Sequence edits to a minibinder against an ABM domain-containing protein

The target is a bacterial ABM domain-containing protein.

Target sequence: MRRARQFLSLAAPPVYSRFMTAPVLEIAMLNVRPGQTAEFEAAFAQAGRLIASIPGYRRHELQRCLEDAHKYVLLVWWDTLEAHTVGFRGSAEYGQWRALLHHFYDPFPVVEHFVPVTLPNS

Starting binder, the first parent: QRSRRSAAEEFEELLRQLDDPDARRQGRQQFRYRERRLGGDPRALRELVRQVRAAMARSTSSEERYRRLARIFGFQ

Here is the predicted structure of the unmutated complex.
Amino acid sequence: MRRARQFLSLAAPPVYSRFMTAPVLEIAMLNVRPGQTAEFEAAFAQAGRLIASIPGYRRHELQRCLEDAHKYVLLVWWDTLEAHTVGFRGSAEYGQWRALLHHFYDPFPVVEHFVPVTLPNS
Amino acid sequence: QRSRRSAAEEFEELLRQLDDPDARRQGRQQFRYRERRLGGDPRALRELVRQVRAAMARSTSSEERYRRLARIFGFQ
């Protein structure tokens, strides 16, 4: 059954749509070892499917730094902070993510989380 | 043990419970980052090490110790 398409064709997105709450943005700067960027990008294509399977995941982006060809930013949007920090980090998929990706990094990334700010008079 | 060890020295001891050298290196880098954010505050650093020690004591494998460390420090 195409449950999501039925809701889109007849009404607003389903009640449990991942857009019901303000997203939490995970950001990490990734410094990939020189000469390994092609392998890293291939591994990330596989790893992206792992994180995308986690409850509370909304979407992600991997972007290359223009000033440093070995540096990337990873952006991941989550329903809640705990979907990332408890759900993903406690999952079997996190173990596979670590095995695929962590050996590329020097230094290892720092992770921070952000929420939207409502600006006055905007 | 004749003198009180620093939080950093105690943390290094705890990292030896991880089998993976890359995991130990990651832990050192993350501890140094946290130390800078805490302004080197010795009470805050002792509490962090206490939290890590308690989490590792509950663990039965190197992988579980890594996972608990990852949660405390927020590893990628």
């Amino acid at each position: 059954m195409r449950r999501a398409r039925q809701f889109l064709s007849l009404a607003a997105p389903p009640v449990y749509s991942r857009f019901m709450t303000a997203p939490v943005l995970e950001i990490a700067m990734l410094n990939v070892r020189p000469g390994q960027t092609a392998e890293f990008e291939a591994a990330f294509a596989q790893a992206g499917r792992l994180i995308a399977s986690i409850p509370g995941y909304r979407r992600h982006e991997l972007q290359r730094c223009l000033e440093d060809a070995h540096k990337y930013v990873l952006l991941v949007w989550w329903d809640t902070l705990e979907a990332h920090t408890v759900g993903f980090r406690g999952s079997a998929e996190y173990g596979q993510w670590r095995a695929l990706l962590h050996h590329f990094y020097d230094p290892f990334p720092v992770v921070e989380h952000f929420v939207p700010v409502t600006l006055p008079n905007s | 043990q004749r003198s009180r060890r620093s939080a950093a020295e105690e943390f290094e001891e705890l990292l030896r419970q991880l089998d993976d050298p890359d995991a130990r290196r990651q832990g050192r880098q993350q501890f140094r980052y946290r130390e800078r954010r805490l302004g080197g505050d010795p009470r805050a650093l002792r509490e962090l090490v206490r939290q890590v020690r308690a989490a590792m004591a509950r663990s039965t494998s190197s992988e579980e110790r890594y996972r608990r460390l990852a949660r405390i420090f927020g590893f990628q």

No laboratory measurements went into any of this: the structures and the binding effects alike are computational predictions.

1. Ala23Gln/Arg71His. Binding of this binder to the target, given the two edits, was predicted to drop sharply, so the parent was kept. Ala23, on helix 2, had only grazed the target's Arg98, while Arg71, on helix 4, had packed against the target's Val86. The mutant could not be placed with confidence, so its new contacts are unknown. One possible factor is that His71 is shorter than arginine and reaches less far, but the edits were not separated.

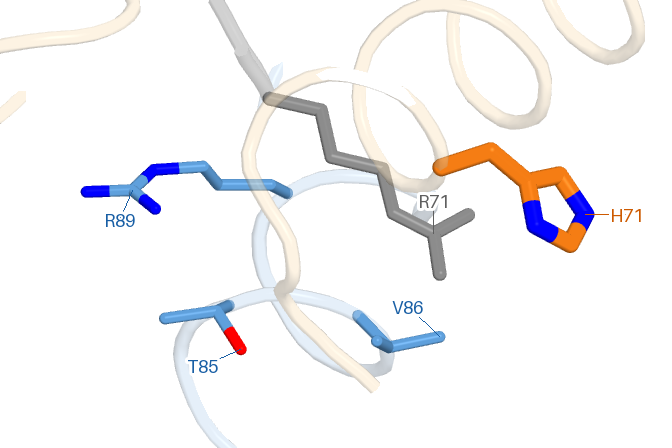
Arg71His laid onto the earlier design's pose, with the old side chain in gray, the new one in orange, and the target's Thr85, Val86 and Arg89 in blue. Here and below, any dashes link polar atoms that lie close in one sampled model; the text goes by what most predictions agree on, which may be fewer bonds.

2. Tyr33Ala/Tyr66Glu. Engagement of the target by this variant was modelled to wane severely, and neither edit was carried forward. On helix 2, Tyr33 had packed on the target's Val110 and hydrogen-bonded to its Glu112. On helix 4, Tyr66 had lain against the target's Arg98. The model gave no trustworthy placement for the mutant. Ala33 has neither ring nor hydroxyl to replace the tyrosine's contacts, which may have contributed.

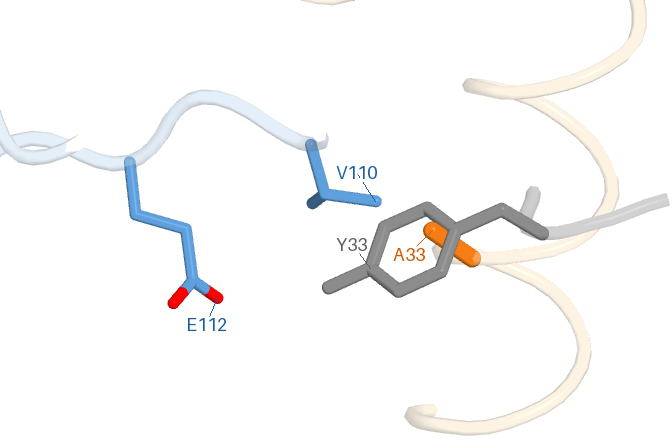
Tyr33Ala, shown with the target's Val110 and Glu112.

3. Asp22Gly/Arg67Phe/Phe75Val. Carrying these edits, the binder was expected to attach to the target far less firmly, and the parent remained in place. Asp22, on helix 2, had come just within reach of the target's Phe108. Arg67, on helix 4, had hydrogen-bonded to the backbone of the target's Arg89 and Ser91 and packed on its Tyr94. Phe75, in the C-terminal loop, had used its own backbone to hydrogen-bond to Arg89. The mutant's pose was too uncertain to read. Phe67 cannot form side-chain hydrogen bonds, a plausible part of the loss.

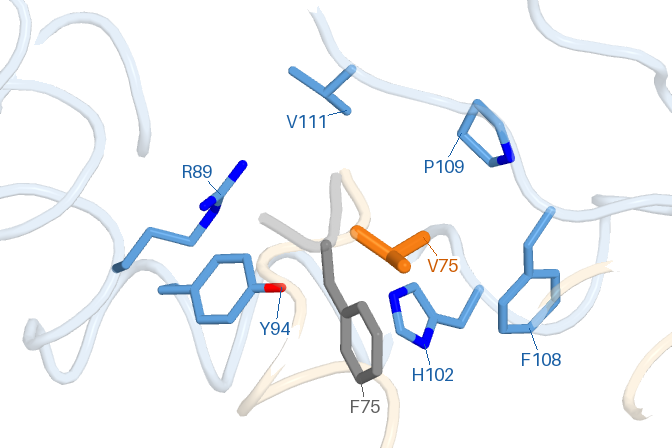
Phe75Val, shown with the target's Arg89, Tyr94, His102, Phe108, Pro109 and Val111.

4. Gln51Glu. Binding of this binder to the target, given the edit, was predicted to stay about level, and the parent was retained. Residue 51 sits on helix 3 and had no steady contact with the target as either glutamine or glutamate. That distance probably explains why the added negative charge made little difference.

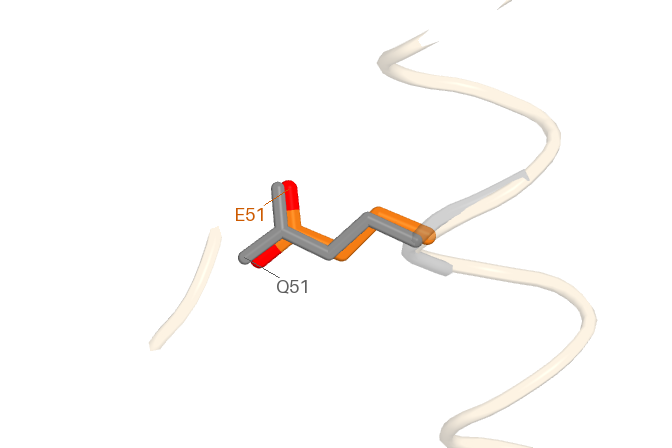
Gln51Glu, with no target residue close enough to be drawn.

5. Tyr33Phe. Engagement of the target by this variant was modelled to wane, and the tyrosine stayed. This edit on helix 2 removed only a hydroxyl. Phe33 still packed on the target's Val110, but the hydrogen bond to the target's Glu112 was gone. Elsewhere, the binder's Arg67 lost its hydrogen bond to the backbone of Arg89 and its packing on Tyr94. The missing hydroxyl likely accounts for the lost bond to Glu112; the contacts do not show why Arg67 changed too.

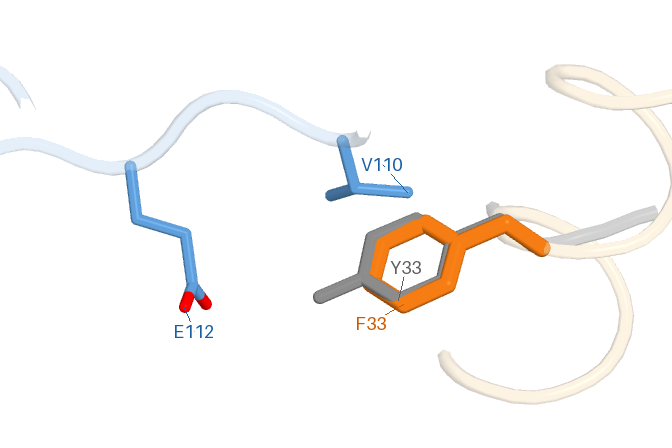
Tyr33Phe, shown with the target's Val110 and Glu112.

6. Asp20Ala/Glu63Gln/Arg71Val. Carrying these edits, the binder was expected to attach to the target much less firmly, so all three were dropped. Asp20, in a loop, and Glu63, on helix 4, had both formed salt bridges with the target's Arg98. Arg71 had packed on Val86. No reliable pose came out for the mutant. Removing two negative charges that faced one arginine is a reasonable suspect, though the trial cannot divide the blame.

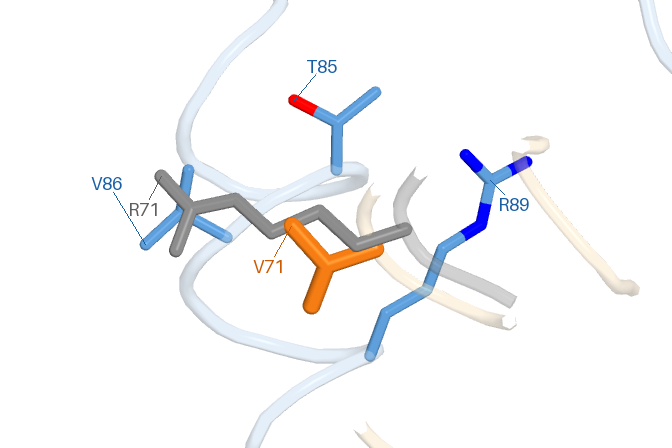
Arg71Val, shown with the target's Thr85, Val86 and Arg89.

7. Tyr66Glu/Arg67Gln. Binding of this binder to the target, given the pair, was predicted to drop steeply, and the parent stood. These neighbors on helix 4 had met the target through Tyr66 on Arg98, and through Arg67 on Tyr94 and the backbone of Arg89 and Ser91. The mutant's placement was not dependable. Gln67 is shorter than arginine and uncharged, which might have weakened its hold, but Glu66 changed at the same time.

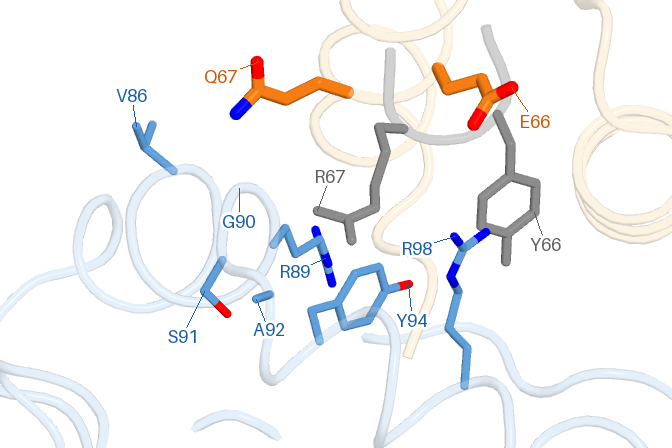
Arg67Gln and Tyr66Glu, shown with target residues including Arg89, Ser91, Tyr94 and Arg98.

8. Tyr33Val/Arg67Leu/Arg71Phe. Engagement of the target by this variant was modelled to wane drastically, and none of the edits was kept. Tyr33 had contacted Val110 and Glu112, Arg67 had contacted Tyr94 and the backbone of Arg89 and Ser91, and Arg71 had packed on Val86. What replaced those contacts cannot be said, because the pose was unreliable. All three new side chains are hydrocarbon and cannot hydrogen-bond, a likely handicap where Tyr33 and Arg67 had done so.

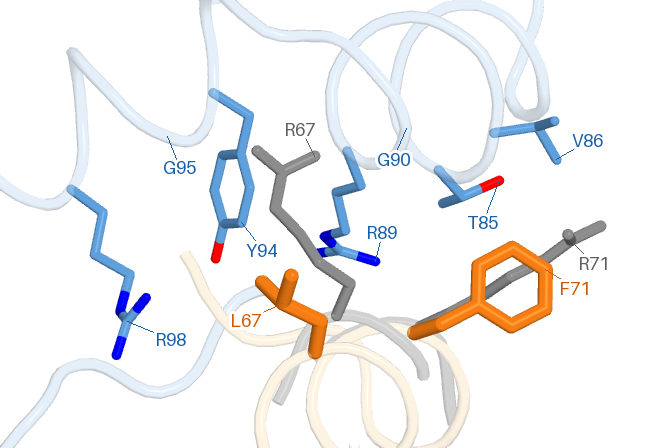
Arg67Leu and Arg71Phe, shown with target residues including Val86, Arg89, Tyr94 and Arg98.

9. Gln76Pro. Carrying this edit, the binder was expected to attach to the target more firmly, and the mutant became the new parent. Residue 76 is the C-terminal residue. Gln76 had packed on the target's Trp97, Pro109 and Val111, with a backbone hydrogen bond to His102. Pro76 kept that bond, added one to Tyr94, and packed on His102, Phe108, Pro109 and Val111. The binder's Asp22 gained a salt bridge with Arg33, and its Arg25 and Gln26 gained hydrogen bonds to the backbone of Tyr105 and His102. Against that, Asp20 lost its salt bridge with Arg98, Arg25 its packing on Phe108, and Tyr33 its bond to Glu112. Proline's compact, apolar side chain probably suits this largely apolar pocket.

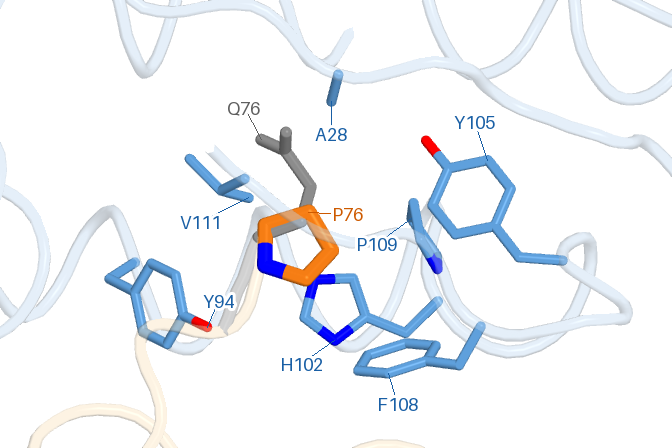
Gln76Pro, shown with target residues including Tyr94, His102, Phe108, Pro109 and Val111.

10. Tyr33Ala/Ala44Glu/Arg67Gln. Binding of this binder to the target, given the three edits, was predicted to rise, and they were carried forward together. In this parent, Tyr33 only packed on Val110; Ala33 merely grazed it. Residue 44, on helix 3, had no steady target contact before or after. Arg67 had hydrogen-bonded to the backbone of Arg89, Gly90 and Ser91, whereas Gln67 held no steady contact. Pro76 picked up packing on the target's Tyr105. That one gain hardly explains the result, and no single edit can be credited.

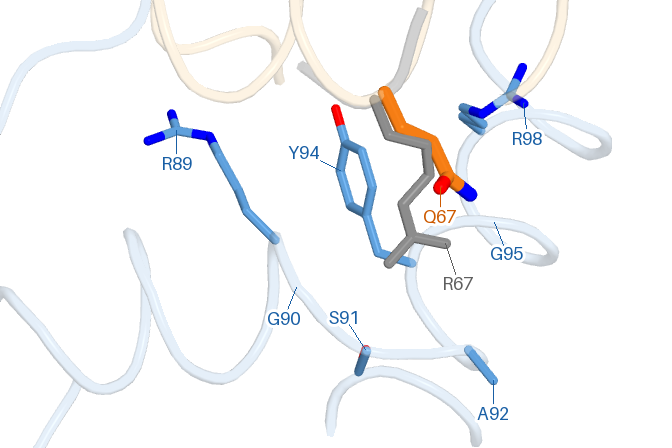
Arg67Gln, shown with target residues including Arg89, Gly90, Ser91 and Tyr94.

11. Glu63Met/Ala70Ser/Pro76Tyr. Engagement of the target by this variant was modelled to wane greatly, leaving the parent unchanged. Met63 packed on the target's Gly90 in place of Glu63's salt bridge with Arg98. On helix 4, Ala70 had packed on Tyr94; Ser70 hydrogen-bonded to Arg89 instead. Tyr76 touched more residues than Pro76, Trp97 and Leu30 among them, but the whole binder shifted. Asp22 and Arg25 lost their salt bridges with Arg33 and Asp106, and Gln26 its bond to the backbone of His102. The bulk of Tyr76 may have forced the shift.

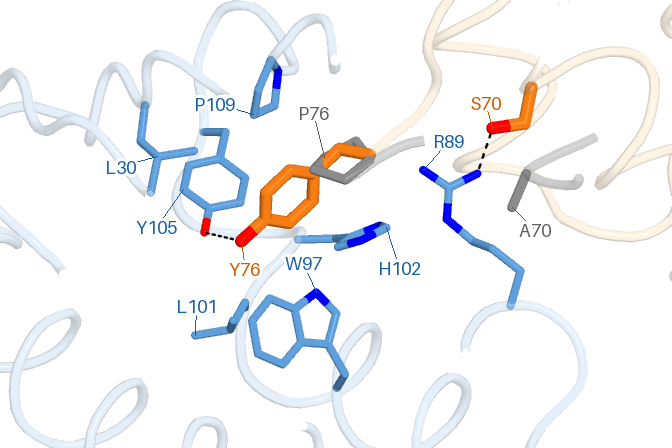
Pro76Tyr and Ala70Ser, shown with target residues including Arg89, Trp97, His102, Tyr105 and Pro109.

12. Gln30Phe/Ala33Met/Ala70Asn. Carrying these edits, the binder was expected to attach to the target far less firmly, and the parent held its place. Gln30, on helix 2, had packed on Phe108 and hydrogen-bonded to the backbone of Pro109. Ala33 had only brushed Val110, and Ala70 had packed on Tyr94. The mutant's pose could not be trusted. Asn70 is larger and more polar than alanine, which may fit poorly against Tyr94, but three edits were mixed here.

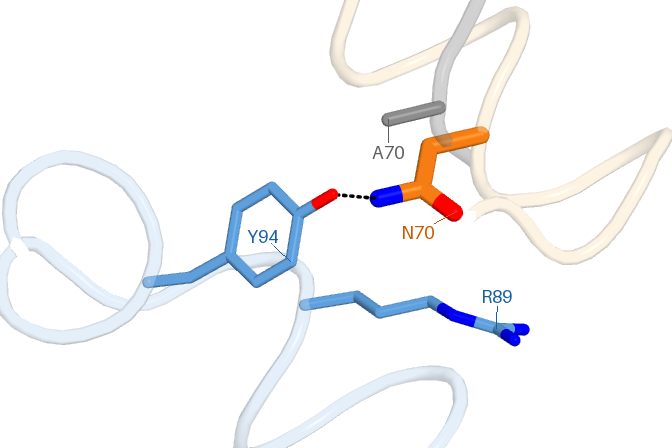
Ala70Asn, shown with the target's Arg89 and Tyr94.

13. Gln26Glu/Gln29Lys/Phe75Met. Binding of this binder to the target, given these edits, was predicted to drop heavily, and they went no further. On helix 2, Gln26 had hydrogen-bonded to the backbone of His102 and packed on Phe108, while Gln29 had packed on Pro107 and Phe108 and bonded to the backbone of Phe108. Phe75 had packed on His102 and Phe108, with its backbone bonded to Arg89. The model found no secure placement. Met75 lacks the aromatic ring that faced His102 and Phe108, one possible cause among three.

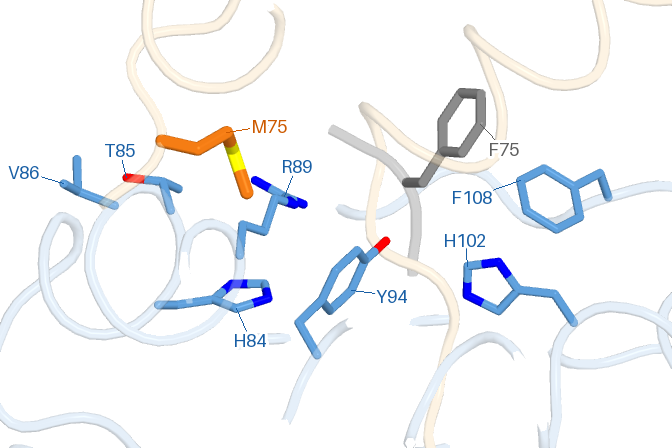
Phe75Met laid onto the earlier design's pose, shown with target residues including Arg89, Tyr94, His102 and Phe108.

14. Gln29Asp/Gln51Glu/Phe75Tyr. Engagement of the target by this variant was modelled to intensify, and the mutant became the parent. Asp29 kept the packing on Pro107 and Phe108 and the bond to the backbone of Phe108, despite sitting near the like-charged Asp106. Glu51 still had no steady contact. Tyr75 preserved the ring packing on His102 and Phe108 and the backbone bond to Arg89. Tyr66 lost its packing on His102. These contacts do not account for the gain.

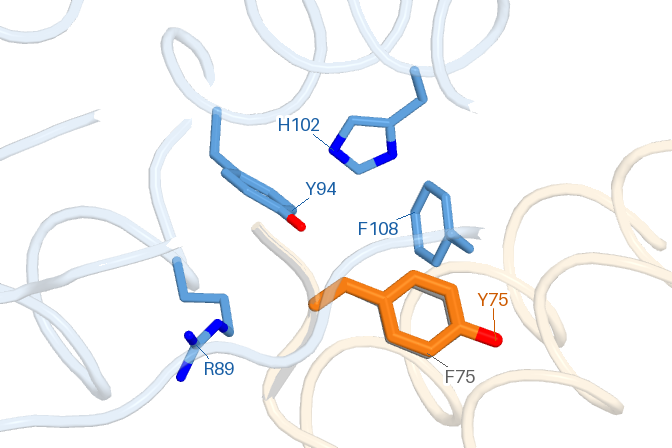
Phe75Tyr, shown with the target's Arg89, Tyr94, His102 and Phe108.

15. Gln30Ser/Arg71Ile. Carrying both edits, the binder was expected to attach to the target more firmly, and they were adopted. Ser30 only skimmed Phe108, giving up glutamine's packing there and its bond to the backbone of Pro109. Arg71 had been loosely near Thr85, Arg89 and Gly90; Ile71 stayed loosely near Arg89 alone. Removing a positive charge close to Arg89 may have helped, but the visible contacts shrank and do not explain the improvement.

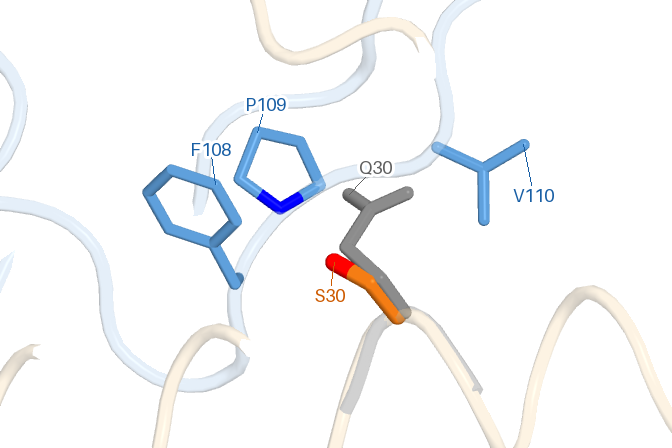
Gln30Ser, shown with the target's Phe108, Pro109 and Val110.

16. Glu63Asp/Tyr66Met/Ile71Val. Binding of this binder to the target, given the three edits, was predicted to drop, and the parent was kept. Asp63 maintained the salt bridge with Arg98. Tyr66 had packed on Arg98 and hydrogen-bonded to His102, but Met66 only skimmed Arg98. Val71, like Ile71, stayed at the edge of Arg89. Tyr75 gained a backbone hydrogen bond to Tyr94. Methionine has no ring or hydroxyl, so the change at 66 is the likeliest weak point, though not an isolated one.

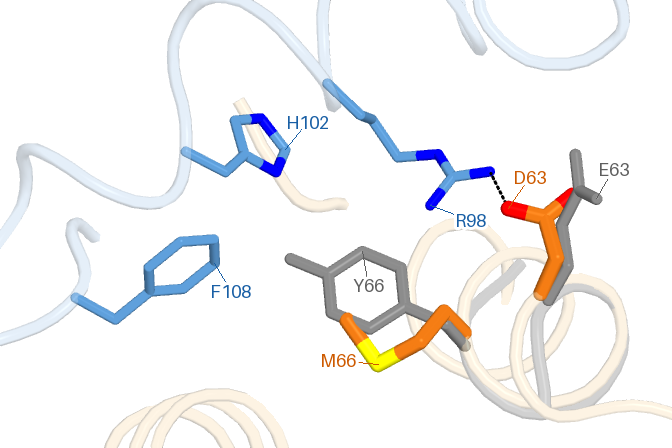
Tyr66Met and Glu63Asp, shown with the target's Arg98, His102 and Phe108.

The best design overall was the mutant from paragraph 15, predicted to bind far more strongly than the starting binder.

Final binder: QRSRRSAAEEFEELLRQLDDPDARRQGRDSFRARERRLGGDPRELRELVREVRAAMARSTSSEERYQRLAIIFGYP

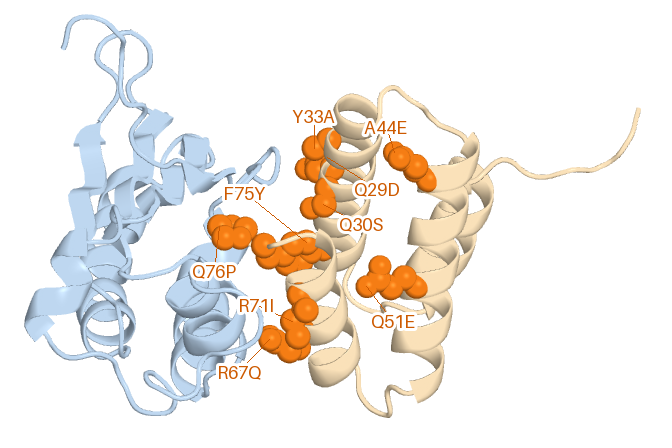
The whole final complex, with the target in pale blue, the binder in pale orange, and the side chains that differ from the start as orange spheres.

What this target wants from a binder, as far as the predictions go, is a compact C-terminus, an aromatic residue beside it, and well-placed charges. Proline at 76 is the clearest lesson, since it was tested alone; tyrosine there came with a shifted pose, in mixed company. At 75 the predictions favor an aromatic ring against His102 and Phe108, as valine and methionine appeared only in losing sets. On helix 4, they favor an acid at 63 for Arg98, tyrosine at 66 for Arg98 and His102, and small, apolar alanine at 70 against Tyr94. On helix 2, Asp22 and Arg25 pair with the target's Arg33 and Asp106, and Gln26 reaches the backbone of His102. Aspartate was tolerated at 29, and serine at 30.

Some positions depend on context. Losing the hydroxyl of Tyr33 hurt the first parent, yet Ala33 and Gln67 belonged to a winning set once Pro76 was present. Residue 71 tolerated isoleucine late on, with little contact to show why. The predictions advise against removing the acid at 63, replacing Tyr66, or enlarging residue 70, though each of those warnings rests on combined edits.